# Fitting a minibinder to the helices of a Bacillus phosphotransferase

The starting design is a 68-residue minibinder that lays three helices against a largely helical site on a phosphotransferase from Bacillus.

Target sequence: IIHRDMHLSNVIFKYNEFQGFIDFELLERNVRVFDLCYCCTSILSELYSDEELRRKWQHIISKIFEGYNKQNILMKEELQSIWYVMLSIQVIFITYFVQLKDLLKLNEEMFFWIFANKETIEELIESSVQI

Starting binder: MKRKVEDLNPYAQAAIHEMVLFVAEMFGLPFDEDDPVTDEEFEEMLSELAKRVGNEEKYPVLFEAFLA

This is the structural model for those sequences.
């Protein structure tokens, strides 16, 4: 870790290392929608830096949900929960990073961005799983 | 108030339950992990989070928006 980039990519690297340590005990309930949303928010942490990257994220998660739904049909209530699950995951990371200012700031910004983009995200997910 | 936690769909309720329990464990709040999360516990969790983060102006809005 000697050549550190002080940009968002450096923050994302720390975020990913820390997620490995948490190791998903909070997801023991085996709720598949949590797994999908966790993956999506992890990717967003890498792509949060600007609007164009956040549009790339939207495309990526559309492909993730499309691909998952082809293997395992997602229920209507699961699809309708996605925004709430993503926000809950962000609160968990805000809490975990409470003493790490850069990661705290990133996860707070991600939380409020996801919050502000409810309709966009919900429409994107619904479109991605259409039959 | 608009909605209560118990009015959300089961998957949203599960997410809120895990979130509240994680925050409670990290901050030492005495919430029972075997009981459904009440509106009061959710509000208390968000209030404590706001204090610990140092952002008491933004987080009260979260409760209303989360349940909107």
């Amino acid at each position: 870790i000697i050549h550190r980039d002080m940009h968002l990519s450096n923050v994302i690297f720390k975020y990913n290392e820390f997620q490995g340590f948490i190791d998903f005990e909070l997801l023991e309930r085996n709720v598949r929608v949590f797994d999908l949303c966790y993956c999506c928010t992890s990717i967003l942490s890498e792509l949060y830096s600007d609007e164009e990257l956040r549009r790339k994220w939207q495309h990526i998660i559309s492909k993730i949900f499309e691909g998952y739904n082809k293997q395992n049909i997602l229920m209507k209530e699961e699809l309708q929960s996605i925004w709430y699950v993503m926000l809950s995951i962000q609160v968990i990371f805000i809490t975990y990073f409470v003493q790490l200012k850069d990661l705290l700031k990133l996860n707070e910004e991600m939380f409020f961005w996801i919050f502000a983009n409810k309709e966009t995200i919900e429409e994107l997910i619904e479109s991605s799983v259409q039959i | 108030m608009k909605r209560k936690v118990e009015d959300l769909n089961p998957y949203a309720q599960a997410a809120i339950h895990e979130m509240v329990l994680f925050v409670a464990e990290m901050f030492g709040l005495p919430f029972d992990e075997d009981d459904p999360v009440t509106d009061e516990e959710f509000e208390e969790m968000l209030s404590e989070l706001a204090k610990r983060v140092g952002n008491e102006e933004k987080y009260p809005v979260l409760f209303e928006a989360f349940l909107a």

The binder's first helix runs from target Glu77 past Val85 to Ile92 and Thr95. Its second meets target Ile94 and Leu104, and its third covers target Phe111, Phe112 and Phe115. Nearby, binder Asn55 and Tyr59 hydrogen-bond to target Glu108.

Each round changes the parent, the best design so far. All structures and outcomes here are computed, and none has been confirmed by experiment.

## The first helix and the edges of the site

Round 1: what happens with Ala15Tyr in the binder's first helix?

Result: predicted binding is greatly reduced. Alanine rests against target Phe34 and Val85. Tyrosine keeps both, reaches target Ile12 and hydrogen-bonds to the backbone of target Asn30 and Phe34. Despite these additions, the ring probably needs more room than this spot comfortably offers.

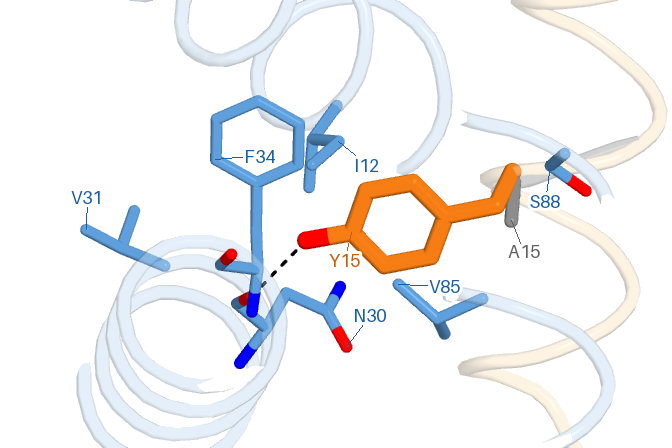
Ala15Tyr near target Asn30, Phe34 and Val85, with the old side chain gray, the new one orange and target residues blue. Only one of the repeated predictions is pictured each time, with dashes for its possible hydrogen bonds; the text counts only contacts that most of the models share.

Round 2: how do Asn9His, in the binder's opening loop, and Phe22Val, in its first helix, fare together?

Result: the pair comes out behind in the prediction. Histidine loses asparagine's hydrogen bond to the backbone of target Glu77. Valine still meets target Ile92, Thr95 and Tyr96, but offers less nonpolar surface than phenylalanine. Either change could be responsible.

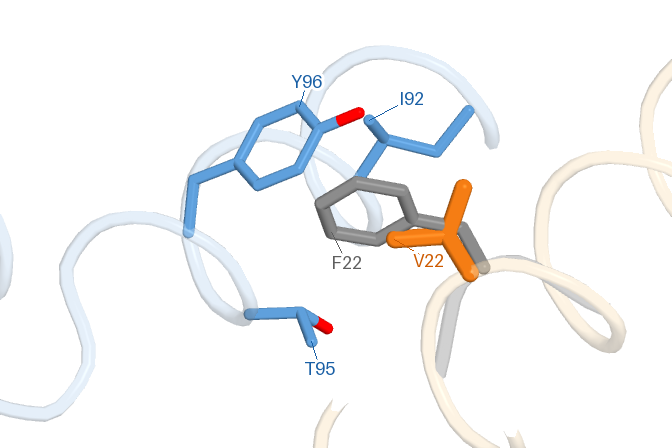
Phe22Val beside target Ile92, Thr95 and Tyr96.

Round 3: what does Ala65Val do in the binder's third helix?

Result: predicted binding is essentially unchanged. Valine keeps alanine's contact with target Phe115 and adds Trp83. There seems to be room for a branched side chain, but little reward.

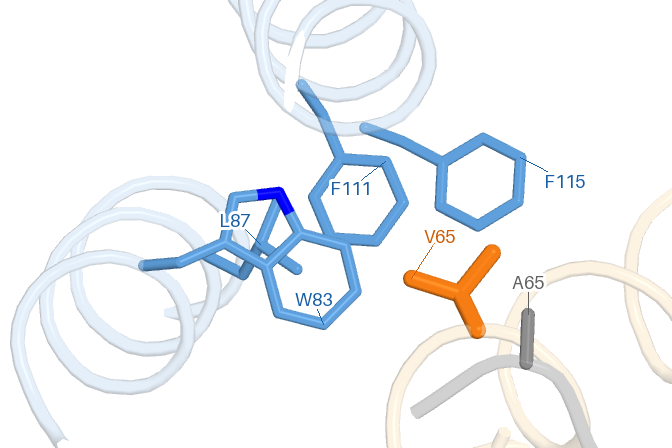
Ala65Val among target Trp83, Leu87, Phe111 and Phe115.

Round 4: does Leu8Asn matter in the binder's opening loop?

Result: the prediction stays about level. Leucine lies against target Tyr84, whereas the polar asparagine only grazes Glu77. Binder Val61 meanwhile picks up target Phe112 and Phe115, which may offset the loss.

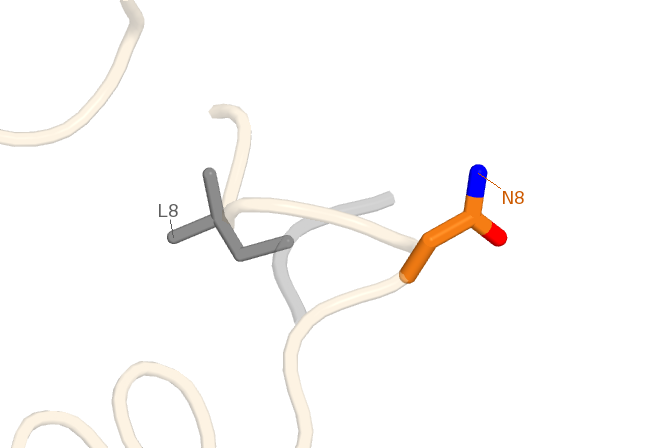
Leu8Asn, with no target residue near enough to draw.

Round 5: what about Ala15Val with Phe27Tyr, both in the binder's first helix?

Result: this design is less likely to bind, by the model. Valine retains target Phe34 and Val85, and tyrosine retains target Thr95. Crowding at position 15 would fit round 1, though the added hydroxyl at 27 could also contribute.

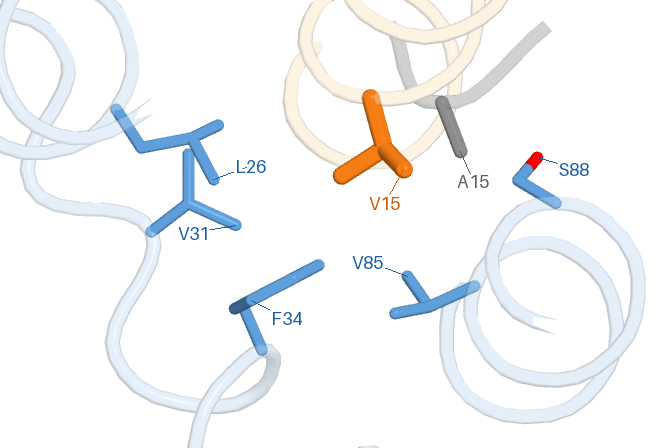
Ala15Val beside target Phe34, Val85 and Ser88.

## Around target Glu108 and Glu77

Round 6: where does Val53Thr, in the binder's second helix, leave the design?

Result: predicted binding is about the same. Threonine, shaped much like valine, stays against target Leu104 and adds a hydrogen bond to target Glu108. Binder Tyr59 loses its bond to that glutamate, so this may be an even trade.

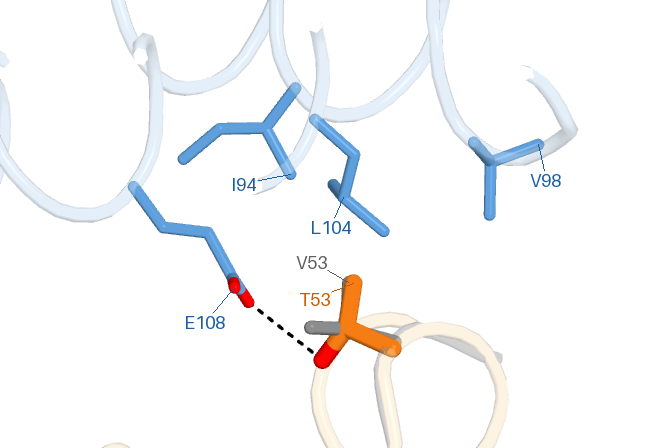
Val53Thr near target Leu104 and Glu108.

Round 7: what comes of Asn55Lys, in the loop before the binder's third helix?

Result: the design holds level with the parent in the prediction. A salt bridge to target Glu108 replaces the hydrogen bond. Charge pairs exposed to water often gain little, which may apply here.

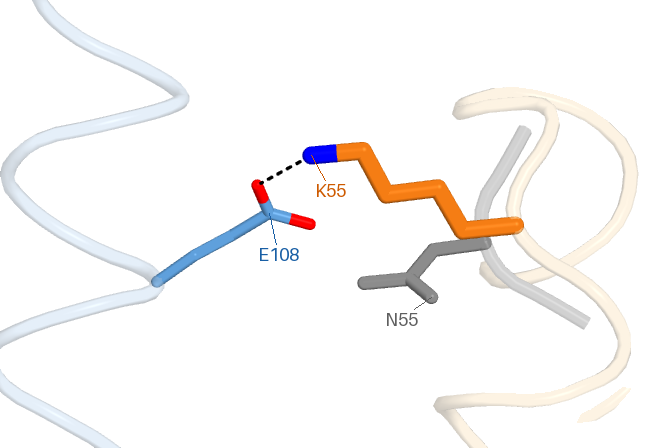
Asn55Lys next to target Glu108.

Round 8: how does the binder respond to Tyr11His in the first helix and Tyr59Arg in the third?

Result: predicted binding is reduced. Histidine keeps target Glu77 and Glu78 and adds Ser81. Arginine, despite its complementary charge, gives up tyrosine's hydrogen bond to target Glu108 and finds no stable partner. The binder also shifts on the target, so blame is hard to assign.

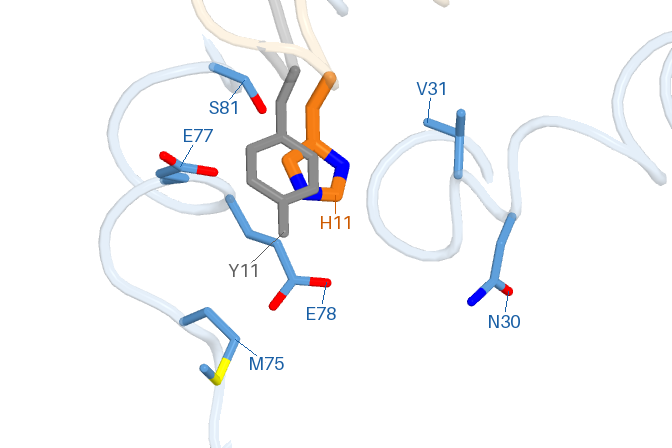
Tyr11His near target Glu77, Glu78 and Ser81.

Round 9: what follows from Met45Asn in the binder's second helix, together with Asn55Tyr?

Result: predicted binding is effectively unchanged. Position 45 loses only a glancing contact with target Val91. Tyrosine preserves the hydrogen bond to target Glu108 and also leans against it, suggesting that various polar partners can serve at 55.

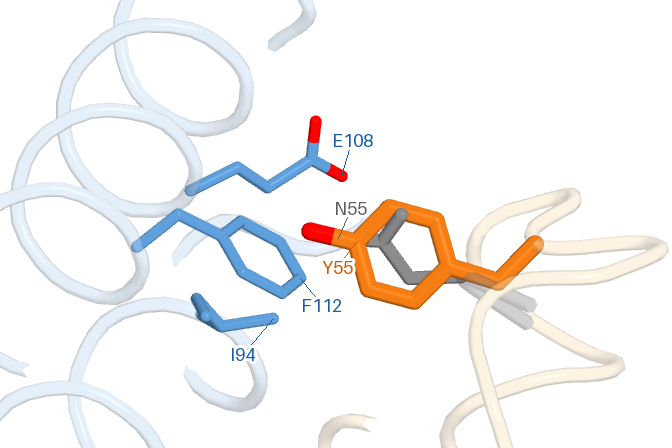
Asn55Tyr near target Ile94, Glu108 and Phe112.

## From target Thr95 to Phe112

Round 10: how do Leu21Ala and Met26Lys play out in the binder's first helix?

Result: the design is more likely to bind, by the model, and becomes the parent. Neither leucine nor alanine at 21 holds a lasting target contact. Lysine lies against target Thr95 as methionine did, and binder Phe27 now reaches target Val98. That packing may help, as may shedding exposed nonpolar surface, but neither change is tested alone.

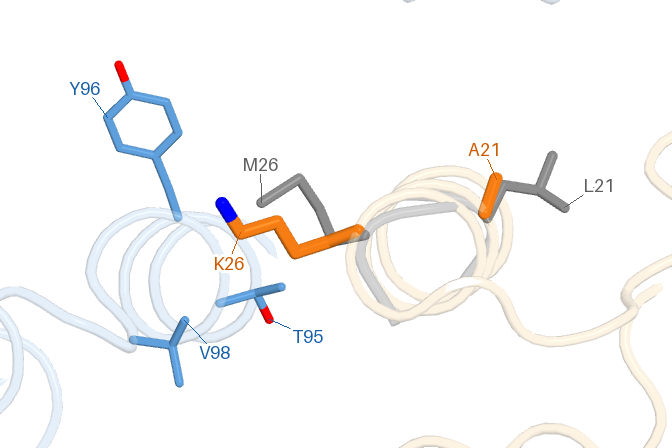
Met26Lys and Leu21Ala, with target Thr95, Tyr96 and Val98.

Round 11: what is the effect of Lys58Leu in the binder's third helix?

Result: predicted binding is improved, and this change is carried forward too. Lysine touches only target Phe112, while leucine nestles among Ile94, Phe111 and Phe112. An uncharged, branched side chain probably suits this oily patch better. Nearby, binder Val53 gains target Ile94 and binder Leu49 trades Ile94 for Val91. Farther off, binder Leu8 lets go of target Tyr84 and binder Met19 of target Ile92.

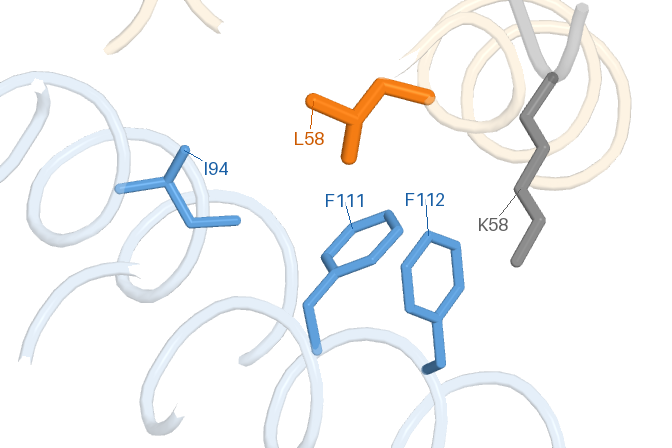
Lys58Leu among target Ile94, Phe111 and Phe112.

## The aromatic anchors and their surroundings

Round 12: what do Tyr11Val and Phe22Ile do to the binder's first helix?

Result: the design comes out behind the parent in the prediction. Tyr11 now spans target Leu26, Arg29, Asn30, Glu77, Glu78 and Ser81, whereas valine reaches just Val33 and Ser81. Isoleucine at 22 keeps target Ile92 and Tyr96 but loses Thr95. Both replacements cover less ground, and both branch close to the backbone, which helices tend to disfavor.

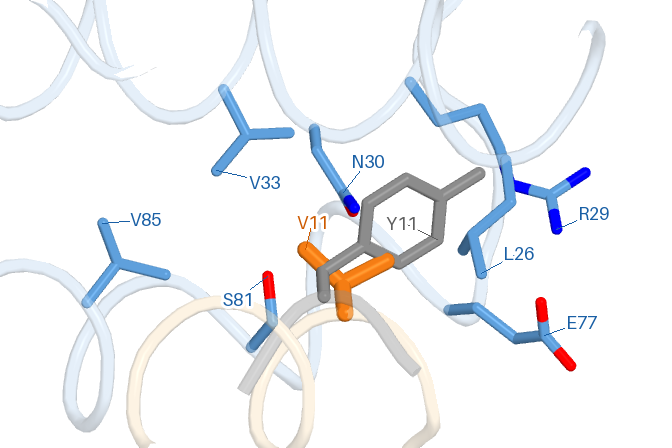
Tyr11Val near target Arg29, Asn30, Val33 and Ser81.

Round 13: how does the binder take Tyr11Phe alone?

Result: predicted binding is roughly unchanged. Phenylalanine keeps all of tyrosine's target partners except Leu26, so the hydroxyl appears dispensable.

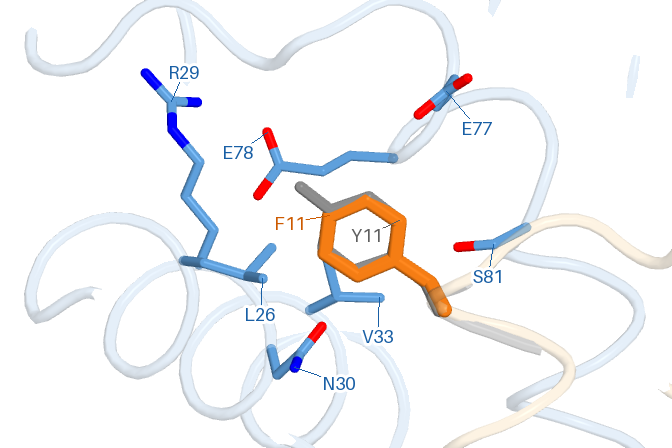
Tyr11Phe among target Arg29, Asn30, Glu77 and Glu78.

Round 14: what happens with Leu62Glu in the binder's third helix?

Result: the design is far less likely to bind, by the model. Leucine presses against target Val91 and Phe111, while glutamate leaves both and only brushes Phe115. Burying a charge among nonpolar side chains is costly, which probably explains the lost packing.

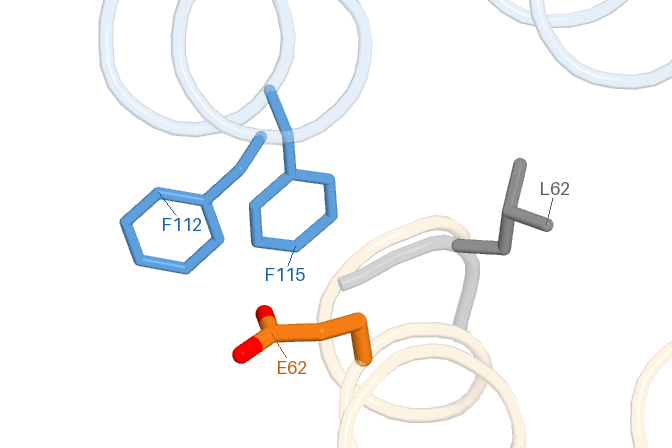
Leu62Glu near target Phe112 and Phe115.

Round 15: does Arg3Ser, near the binder's N-terminus, make a difference?

Result: the prediction barely moves. Arginine only skims target Tyr84, and serine makes no lasting contact, so there was probably little to lose.

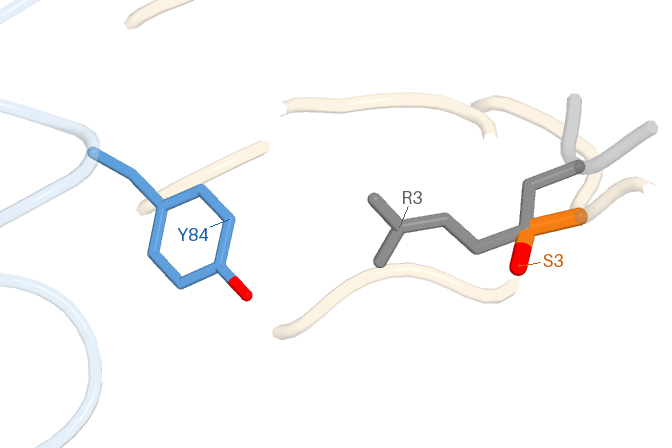
Arg3Ser with target Tyr84.

Round 16: how does the binder fare with Asn9Asp and Tyr11Leu?

Result: predicted binding stays about where it was. Aspartate loses the backbone hydrogen bond to target Glu77 and just grazes Gln80. Leucine keeps target Asn30, Glu78 and Ser81. Neither that bond nor a ring at 11 seems essential, though the contacts do not explain why the losses cost so little.

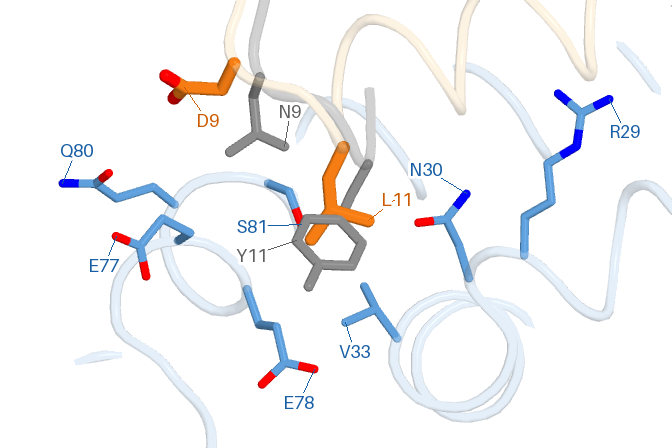
Tyr11Leu and Asn9Asp near target Asn30, Glu77, Glu78, Gln80 and Ser81.

Round 17: what does Phe22Tyr bring to the binder's first helix?

Result: predicted binding is much the same. Tyrosine meets target Ile92, Thr95 and Tyr96 just as phenylalanine does, suggesting that the shared ring does the work.

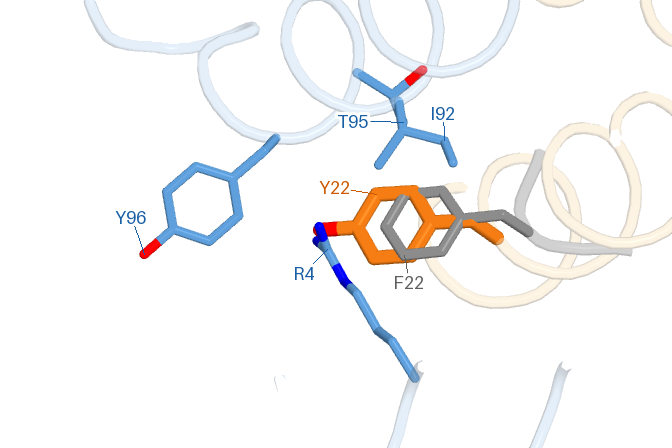
Phe22Tyr beside target Ile92, Thr95 and Tyr96.

## What this target wants

The best design comes from round 11 and carries Leu21Ala, Met26Lys and Lys58Leu. It comes out far ahead of the start in the prediction, with a confidently modelled interface.

Final binder: MKRKVEDLNPYAQAAIHEMVAFVAEKFGLPFDEDDPVTDEEFEEMLSELAKRVGNEELYPVLFEAFLA

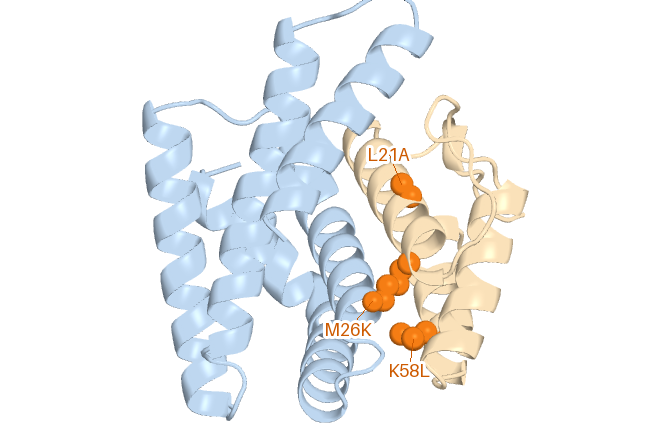
The final complex, with the target pale blue, the binder pale orange and side chains that differ from the start as orange spheres.

Above all, the predictions favor nonpolar side chains against target Val91, Ile94, Phe111 and Phe112. Leucine at binder positions 58 and 62 supplies them, and does better than the charged residue it is compared with at each.

Along the binder's first helix, they favor a small alanine at 15, facing target Val85, and an aromatic ring at 22, over target Ile92, Thr95 and Tyr96. The case for that ring is tentative, since its smaller replacements come paired with other changes. Position 11 accepts tyrosine, phenylalanine or, alongside Asn9Asp, leucine. Ala21 and Lys26 are favored as a pair.

Around target Glu108, binder position 55 accepts several polar side chains, and Tyr59 is prudent to keep. The predictions argue most strongly against bulk at binder position 15 and a negative charge at 62, and give little reason to chase extra hydrogen bonds or salt bridges at the rim.